# Exploring a minibinder for a bacterial ATP-binding protein

The target is an ATP-binding protein from a Gammaproteobacteria bacterium.

Target sequence: MPETQAESLARRTFSSDTLELKAIRDWLRDILQQQPDCSEDCVNDAILAVNEACMNIIQHAYYGQANGEIIIELFREKNFITFLLTDFASPVDIDLCQPRDLDDVRPGGLGIHIIQSVMDSMRFLEPPANVGNLLELKLDIHKQGAQR

Starting minibinder: SKEEEEEKLLKEFKKFIKELLRKLFKILDNNDDEEEIFEKFEEEFKKLFEEFKKERSKDDDDDGDDDDEDNQEFEELFQELYKYLYKKLKYLI

Structure prediction before any mutation:
């Protein structure tokens, strides 16, 4: 669960099918565009990161199979929007999901660098029972253009 | 100092990725034609990569002494990034 005072914005389940990625992006845009102080750049950053995270789940947790589920939940607390992505695949090796230097930018690690380039936080949380992986992404929507 | 150089390079690489991906989503939002999207992506990638190389050359203390090795690693890194994003582009459309 997000912190106390966090407001639940939305929750939706998608199949692990790349054909659903556009629906995920459209759904995120609809929700995020209604958020106060969430600029178009913030909306695009969030959509990019979540799309890439979903792609990673489909390809690396579900091995491209479209018979799994991805649950996406959005919360807001003050300036932060939190995205929780839940899958029901086998747990991934968290050490292999954290790039450490430029040698980790080979094709298998580029997705993580992309997410980290636009999000303020990326953490794999301890999943509840009967859940495979739980990924938390956080975006501070008040960050200035210095992040560019 | 080697660790400081690698941290600076990684920060610059992430900045490039972020800037490129912002342009990519604008391309996706403004275009429905798959071939036009791929053409514009390639054009923007090349423009940003050339700008990145120019800025890095200006900031180097060693005016080209080790540039051949660094430039080769940069070219390979950005080729892999291009291939990665090109393959992913179909899933973004």
């Amino acid at each position: 669960m997000p912190e106390t005072q966090a407001e639940s914005l939305a929750r939706r389940t998608f199949s692990s099918d790349t054909l659903e990625l556009k629906a995920i992006r459209d759904w995120l845009r609809d929700i995020l565009q209604q958020q106060p102080d969430c600029s178009e750049d913030c909306v695009n950053d969030a959509i990019l990161a979540v799309n890439e995270a979903c792609m990673n789940i489909i390809q690396h947790a579900y091995y491209g199979q479209a018979n799994g589920e991805i649950i996406i939940e959005l919360f807001r607390e003050k300036n932060f929007i939190t995205f929780l992505l839940t899958d029901f695949a086998s747990p991934v090796d968290i050490d292999l999901c954290q790039p450490r230097d430029l040698d980790d930018v080979r094709p298998g690690g580029l997705g993580i660098h992309i997410i980290q380039s636009v999000m303020d936080s990326m953490r794999f949380l301890e999943p509840p029972a009967n859940v495979g992986n739980l990924l938390e992404l956080k975006l501070d929507i008040h960050k200035q253009g210095a992040q560019r | 100092s080697k660790e400081e150089e690698e941290e600076k390079l990684l920060k610059e690489f992430k900045k490039f990725i972020k800037e490129l991906l912002r342009k990519l989503f604008k391309i996706l939002d403004n275009n429905d034609d798959e071939e036009e999207i791929f053409e514009k992506f390639e054009e923007e990638f090349k423009k940003l990569f050339e700008e990145f190389k120019k800025e890095r050359s200006k900031d180097d203390d060693d005016d080209g002494d080790d540039d051949d090795e660094d430039n080769q690693e940069f070219e390979e890194l950005f080729q892999e990034l291009y291939k990665y994003l090109y393959k992913k582009l179909k899933y973004l459309i």

All structures and binding effects described here are computed predictions, not laboratory measurements.

## 1. Position 91

The binder's Y91, on helix 3, rests against the target's T18 and M55. True or false: changing Y to T at position 91 costs some predicted binding?

Result: False; predicted binding is retained. The smaller threonine gives up both contacts but meets the target's L21, which may compensate. The starting design remains the current lead.

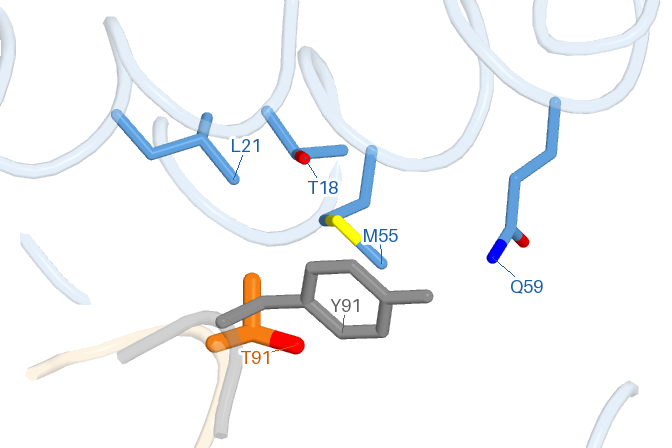
Y to T at position 91, with the old side chain gray, the new one orange, and target residues T18, L21, M55 and Q59 blue. In every panel, a dashed line is a polar contact in that particular model; some don't hold up in repeat predictions, and the text doesn't count them.

## 2. Position 13

On helix 1, the binder's F13 touches the target's L110. Is binding expected to be better or worse after changing F to Y at position 13?

Result: Neither; it should be similar. Tyrosine finds no lasting contact, and binder Y84 loses its hydrogen bond to target E52. The contacts don't explain why these losses are tolerated. The current lead stays.

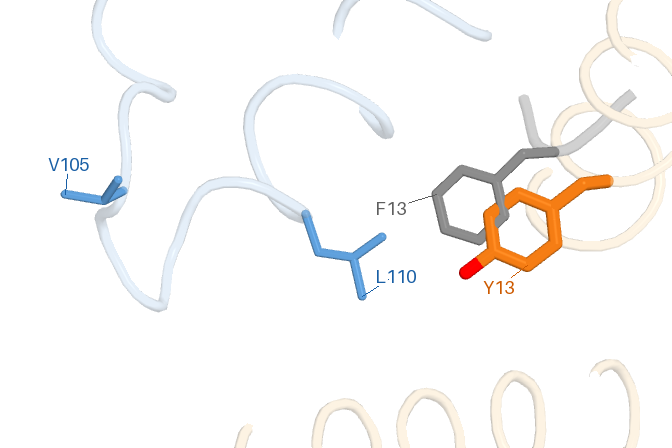
F to Y at position 13, beside target V105 and L110.

## 3. Positions 15 and 81

This mutant changes K to Y at position 15, which has no stable target contact, and L to M at position 81, which touches target L110. Is it predicted to be affinity-enhancing, affinity-reducing or neutral?

Result: Neutral in the model, so neither change is kept. Y15 still has no partner and M81 only grazes L110. Binder I17 now reaches that leucine, perhaps making up the difference.

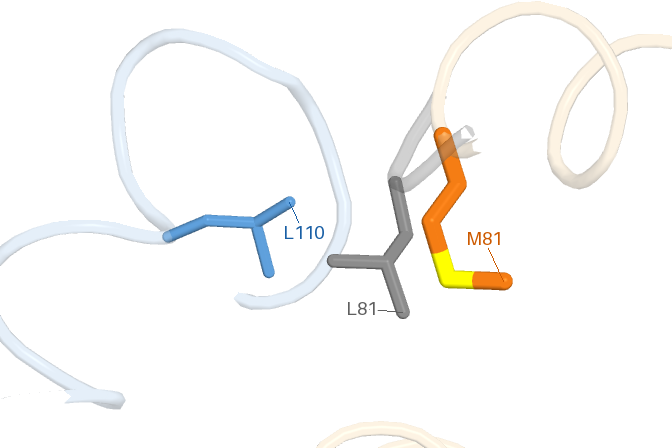
L to M at position 81, beside target L110.

## 4. Positions 29 and 88

Binder D29 forms a salt bridge with target R29 but sits near the negatively charged E40. Binder K88 only brushes target E52 and M55. Which way, if any, do D to Q at position 29 and K to R at position 88 move predicted binding?

Result: Upward, by a large predicted margin. This mutant becomes the current lead.

R88 forms a salt bridge with the target's E52, lies against M55, and hydrogen-bonds to N56 and Q59. Arginine's broad charged tip can serve several partners at once, which plausibly suits this polar patch. Q29 makes only light contacts, losing the salt bridge but also the likely repulsion from E40. Either change, or both, could account for the gain.

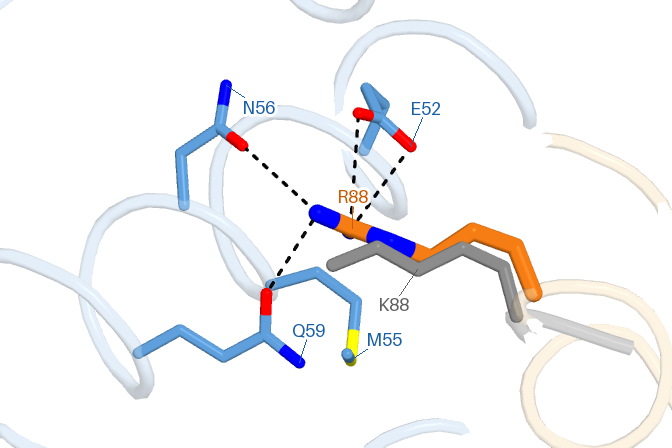
K to R at position 88, with target E52, M55, N56 and Q59.

## 5. Positions 18, 21 and 73

Binder K18 skims target D45, S117 and V118, binder L21 sits on target L48, and binder E73 lies near the like-charged target D103. True or false: K to Q at position 18, L to E at position 21 and E to N at position 73 together cost predicted binding?

Result: True; the predicted loss is large, and the changes are dropped. The binder can no longer be placed reliably. One suspect is E21, which puts a charge where leucine met a hydrophobic surface.

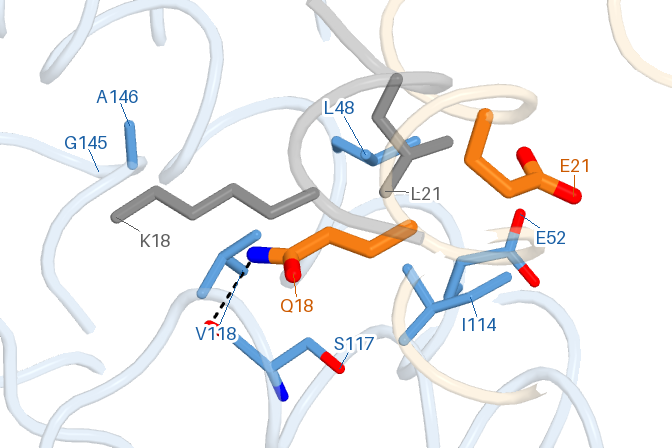
L to E at position 21 and K to Q at position 18, with target residues including L48, I114, S117 and V118.

## 6. Position 14

Binder K14 hydrogen-bonds to the target's Q116 and touches S117. Is modelled binding better or worse after changing K to H at position 14?

Result: Better, the model says, and this becomes the current lead. H14 hydrogen-bonds to the target's H113 and nestles against H113, Q116 and S117. The compact polar ring probably fits this stretch of helix more closely than a flexible lysine.

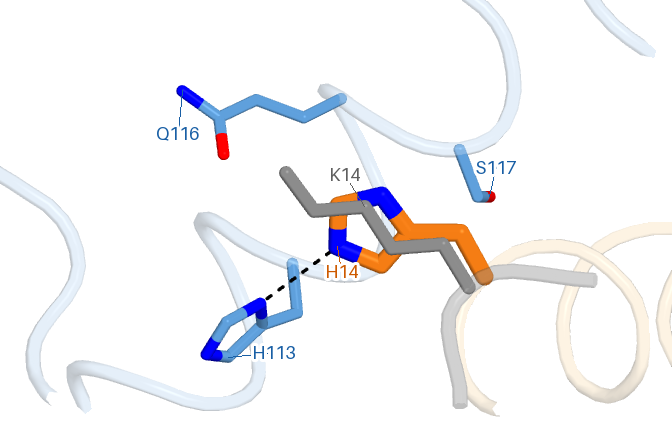
K to H at position 14, with target H113, Q116 and S117.

## 7. Positions 9, 17 and 77

Binder L9 touches target L102, binder I17 contacts target H113, I114 and S117, and binder L77 grazes target L102, V105 and L110. How would you classify the predicted effect of L to I at position 9, I to H at position 17 and L to M at position 77: affinity-enhancing, affinity-reducing or neutral?

Result: Strongly affinity-reducing in the prediction, so the current lead stands. The binder shifts and I9 loses its contact, while H17 meets target L110 and I114, and M77 meets target L102. Binder H14 slips off Q116 and S117. A polar histidine between hydrophobic side chains may be part of the problem.

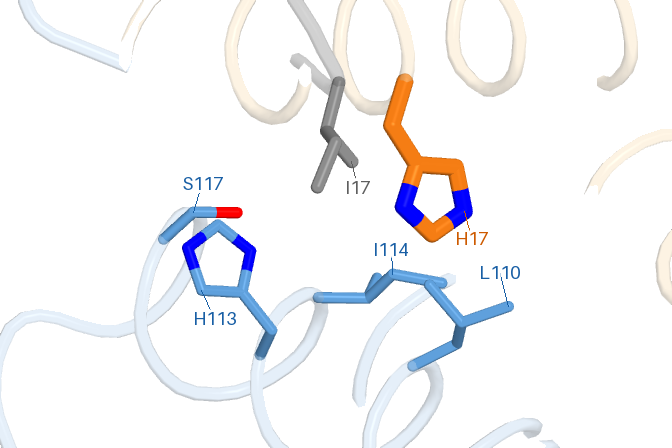
I to H at position 17, with target L110, H113, I114 and S117.

## 8. Positions 14, 25 and 77

Binder H14 engages target H113, Q116 and S117, while binder F25 covers target R29, N44 and L48. Binder L77 has only its light contacts. In what direction, if any, do H to Y at position 14, F to H at position 25 and L to M at position 77 move predicted binding?

Result: Downward in the model; none is kept. Y14 adds a hydrogen bond to Q116 and M77 settles on target L102 and V105, but H25 retains only N44. Losing hydrophobic cover on L48 may outweigh those gains.

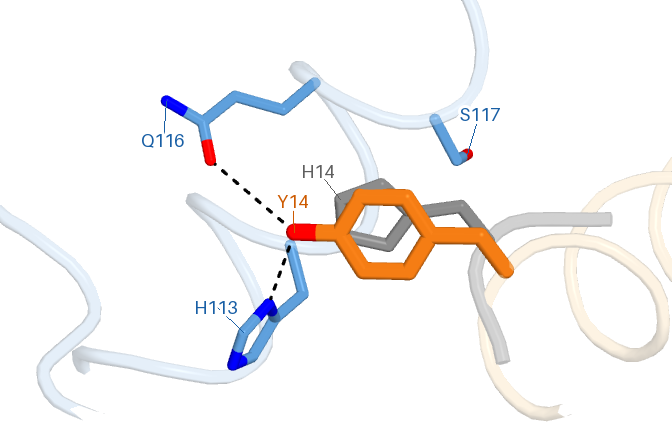
H to Y at position 14, with target H113, Q116 and S117.

## 9. Positions 21, 73 and 80

Binder L21 rests on target L48, while binder E73 and E80 brush target D103 and L110, respectively. True or false: L to F at position 21, E to A at position 73 and E to G at position 80 weaken predicted binding?

Result: True; predicted binding falls, and the current lead stays. F21 keeps L48 and reaches target I114, but binder L85 loses its contact there. The larger ring may crowd its neighbours, or glycine may loosen helix 3.

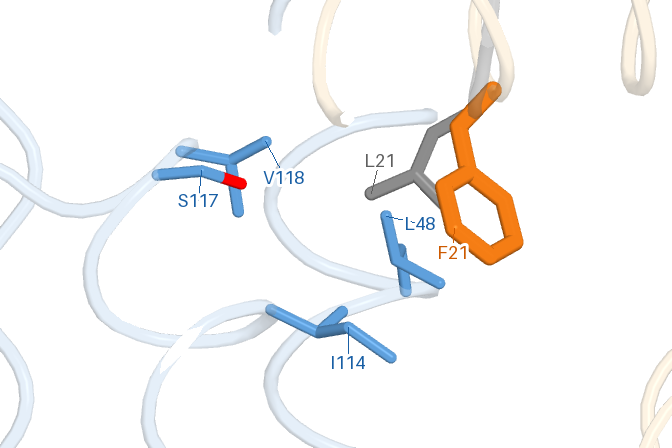
L to F at position 21, with target L48, I114, S117 and V118.

## 10. Position 9

Binder L9 leans on L102 in a target loop. Should we expect better or worse binding from L to Y at position 9?

Result: Worse, according to the prediction, so leucine stays. Y9 makes no consistent target contact, and contacts along binder helix 3 rearrange. Leucine's size and shape seem better suited to this loop.

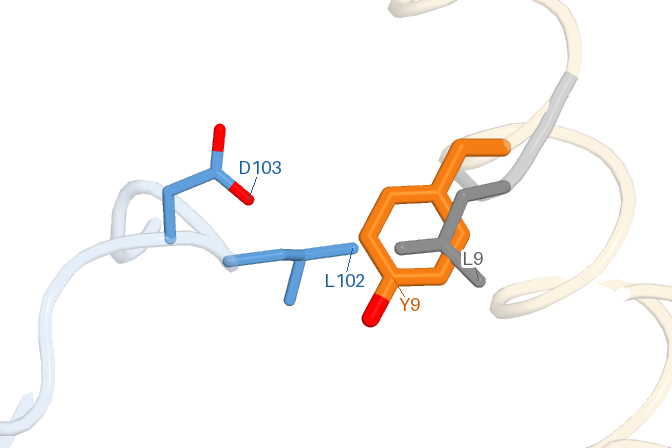
L to Y at position 9, beside target L102 and D103.

## 11. Positions 18 and 80

Binder K18 lightly touches target D45 and S117, as binder E80 does target L110. Is K to N at position 18 with E to A at position 80 predicted to enhance affinity, reduce it or be neutral?

Result: It reduces predicted affinity and is set aside. N18 hydrogen-bonds to the target backbone at S117, G145 and A146, yet binder H14 no longer rests against Q116, nor binder R22 against target D41 and D45. The new bonds may come at the expense of fit elsewhere.

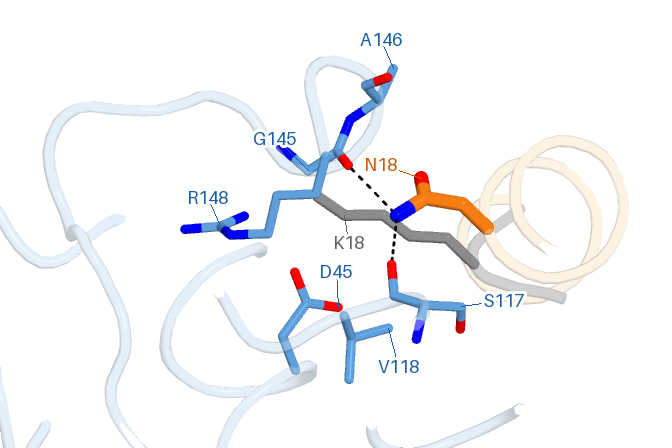
K to N at position 18, with target residues including D45, S117, G145 and A146.

## 12. Positions 6 and 25

Binder E6 sits near the like-charged target D103, and binder F25 spans target R29, N44 and L48. Where, if anywhere, do E to L at position 6 and F to L at position 25 take predicted binding?

Result: Sharply downward in the model, leaving the current lead in place. No trustworthy bound arrangement emerges, so contacts cannot show which change is responsible.

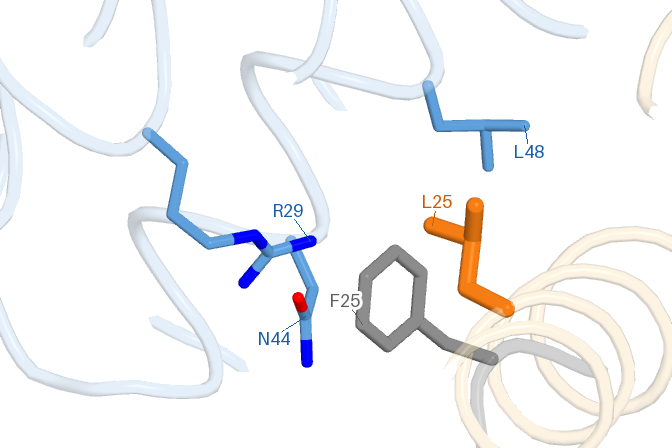
F to L at position 25, with target R29, N44 and L48.

## 13. Positions 15, 21 and 25

Binder K15 has no regular partner, while binder L21 and F25 share target L48. True or false: K to R at position 15, L to K at position 21 and F to L at position 25 sacrifice some predicted binding?

Result: True; predicted binding drops, and the mutant is discarded. K21 keeps L48 and forms a salt bridge with target D45, but binder R22 loses its bridge to target D41. L25 touches only target N44, and R15 remains unengaged. The new charge pair may not repay a less hydrophobic setting for L48.

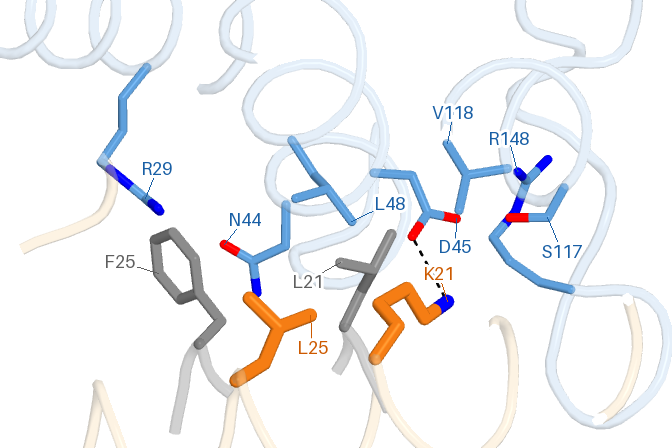
L to K at position 21 and F to L at position 25, with target residues including N44, D45 and L48.

## 14. Positions 13, 22 and 25

Binder F13 now contacts target L102, L110 and H113. Binder R22 forms salt bridges with target D41 and D45, and binder F25 covers target R29, N44 and L48. Is predicted binding better or worse with F to Y at position 13, R to K at position 22 and F to L at position 25?

Result: Much worse, as modelled, so the current lead holds. Y13 merely grazes L110, K22 loses both salt bridges, and L25 keeps only L48. Each change looks conservative, but their contact losses probably add up.

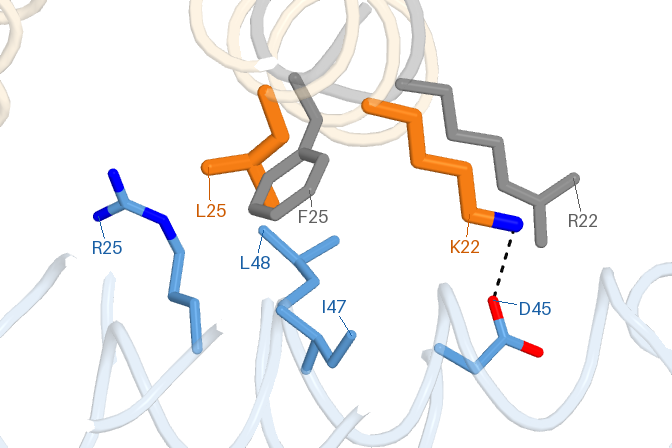
R to K at position 22 and F to L at position 25, with the old binder overlaid on the new pose beside target R25, D45, I47 and L48.

## 15. Positions 22, 25 and 93

Binder R22 and F25 have those same partners, and the terminal I93 brushes target K22 and R25. Is the combination of R to H at position 22, F to M at position 25 and I to M at position 93 predicted to be affinity-enhancing, affinity-reducing or neutral?

Result: Affinity-enhancing in the prediction, and all three changes are kept. H22 touches target D41 and hydrogen-bonds to D45, M25 contacts target N44 and L48, and M93 stays peripheral. Binder Q29 gains a hydrogen bond to target N44, and binder Y91 a backbone hydrogen bond to target N51. A better overall fit may outweigh the lost salt bridges, though no single change can be credited.

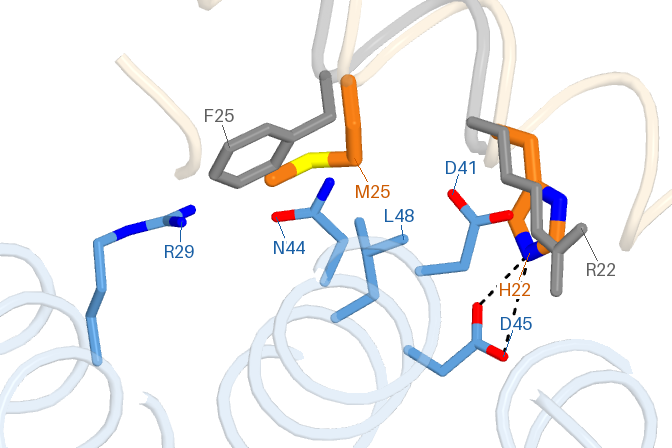
R to H at position 22 and F to M at position 25, with target R29, D41, N44, D45 and L48.

## What the predictions favor

Mutant 15 is the best design overall, with far better predicted binding than the start. It carries the new residues H14, H22, M25, Q29, R88 and M93.

Final sequence: SKEEEEEKLLKEFHKFIKELLHKLMKILQNNDDEEEIFEKFEEEFKKLFEEFKKERSKDDDDDGDDDDEDNQEFEELFQELYKYLYKRLKYLM

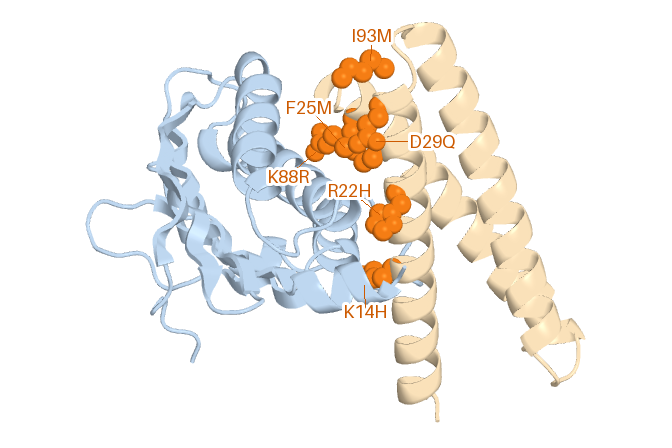
The final complex, with the target pale blue, the binder pale orange and the changed side chains as orange spheres.

The predictions favor a hydrophobic core, with binder L9, F13, I17, L21, M25, Y84, L85 and L92 covering target L48, L102, L110 and I114. Around it, they favor hydrogen-bonding side chains: histidine at 14 for target H113, histidine at 22 for target D45, neutral glutamine at 29 for target E40 and N44, and arginine at 88 for target E52 and Q59. Of these polar choices, only H14 is tested alone.

They disfavor tyrosine at binder position 9. Less certainly, since the changes come in groups, they argue against histidine at 17, a charge at 21, and leucine or histidine at 25. Above all, they favor polar contacts that leave the existing packing intact.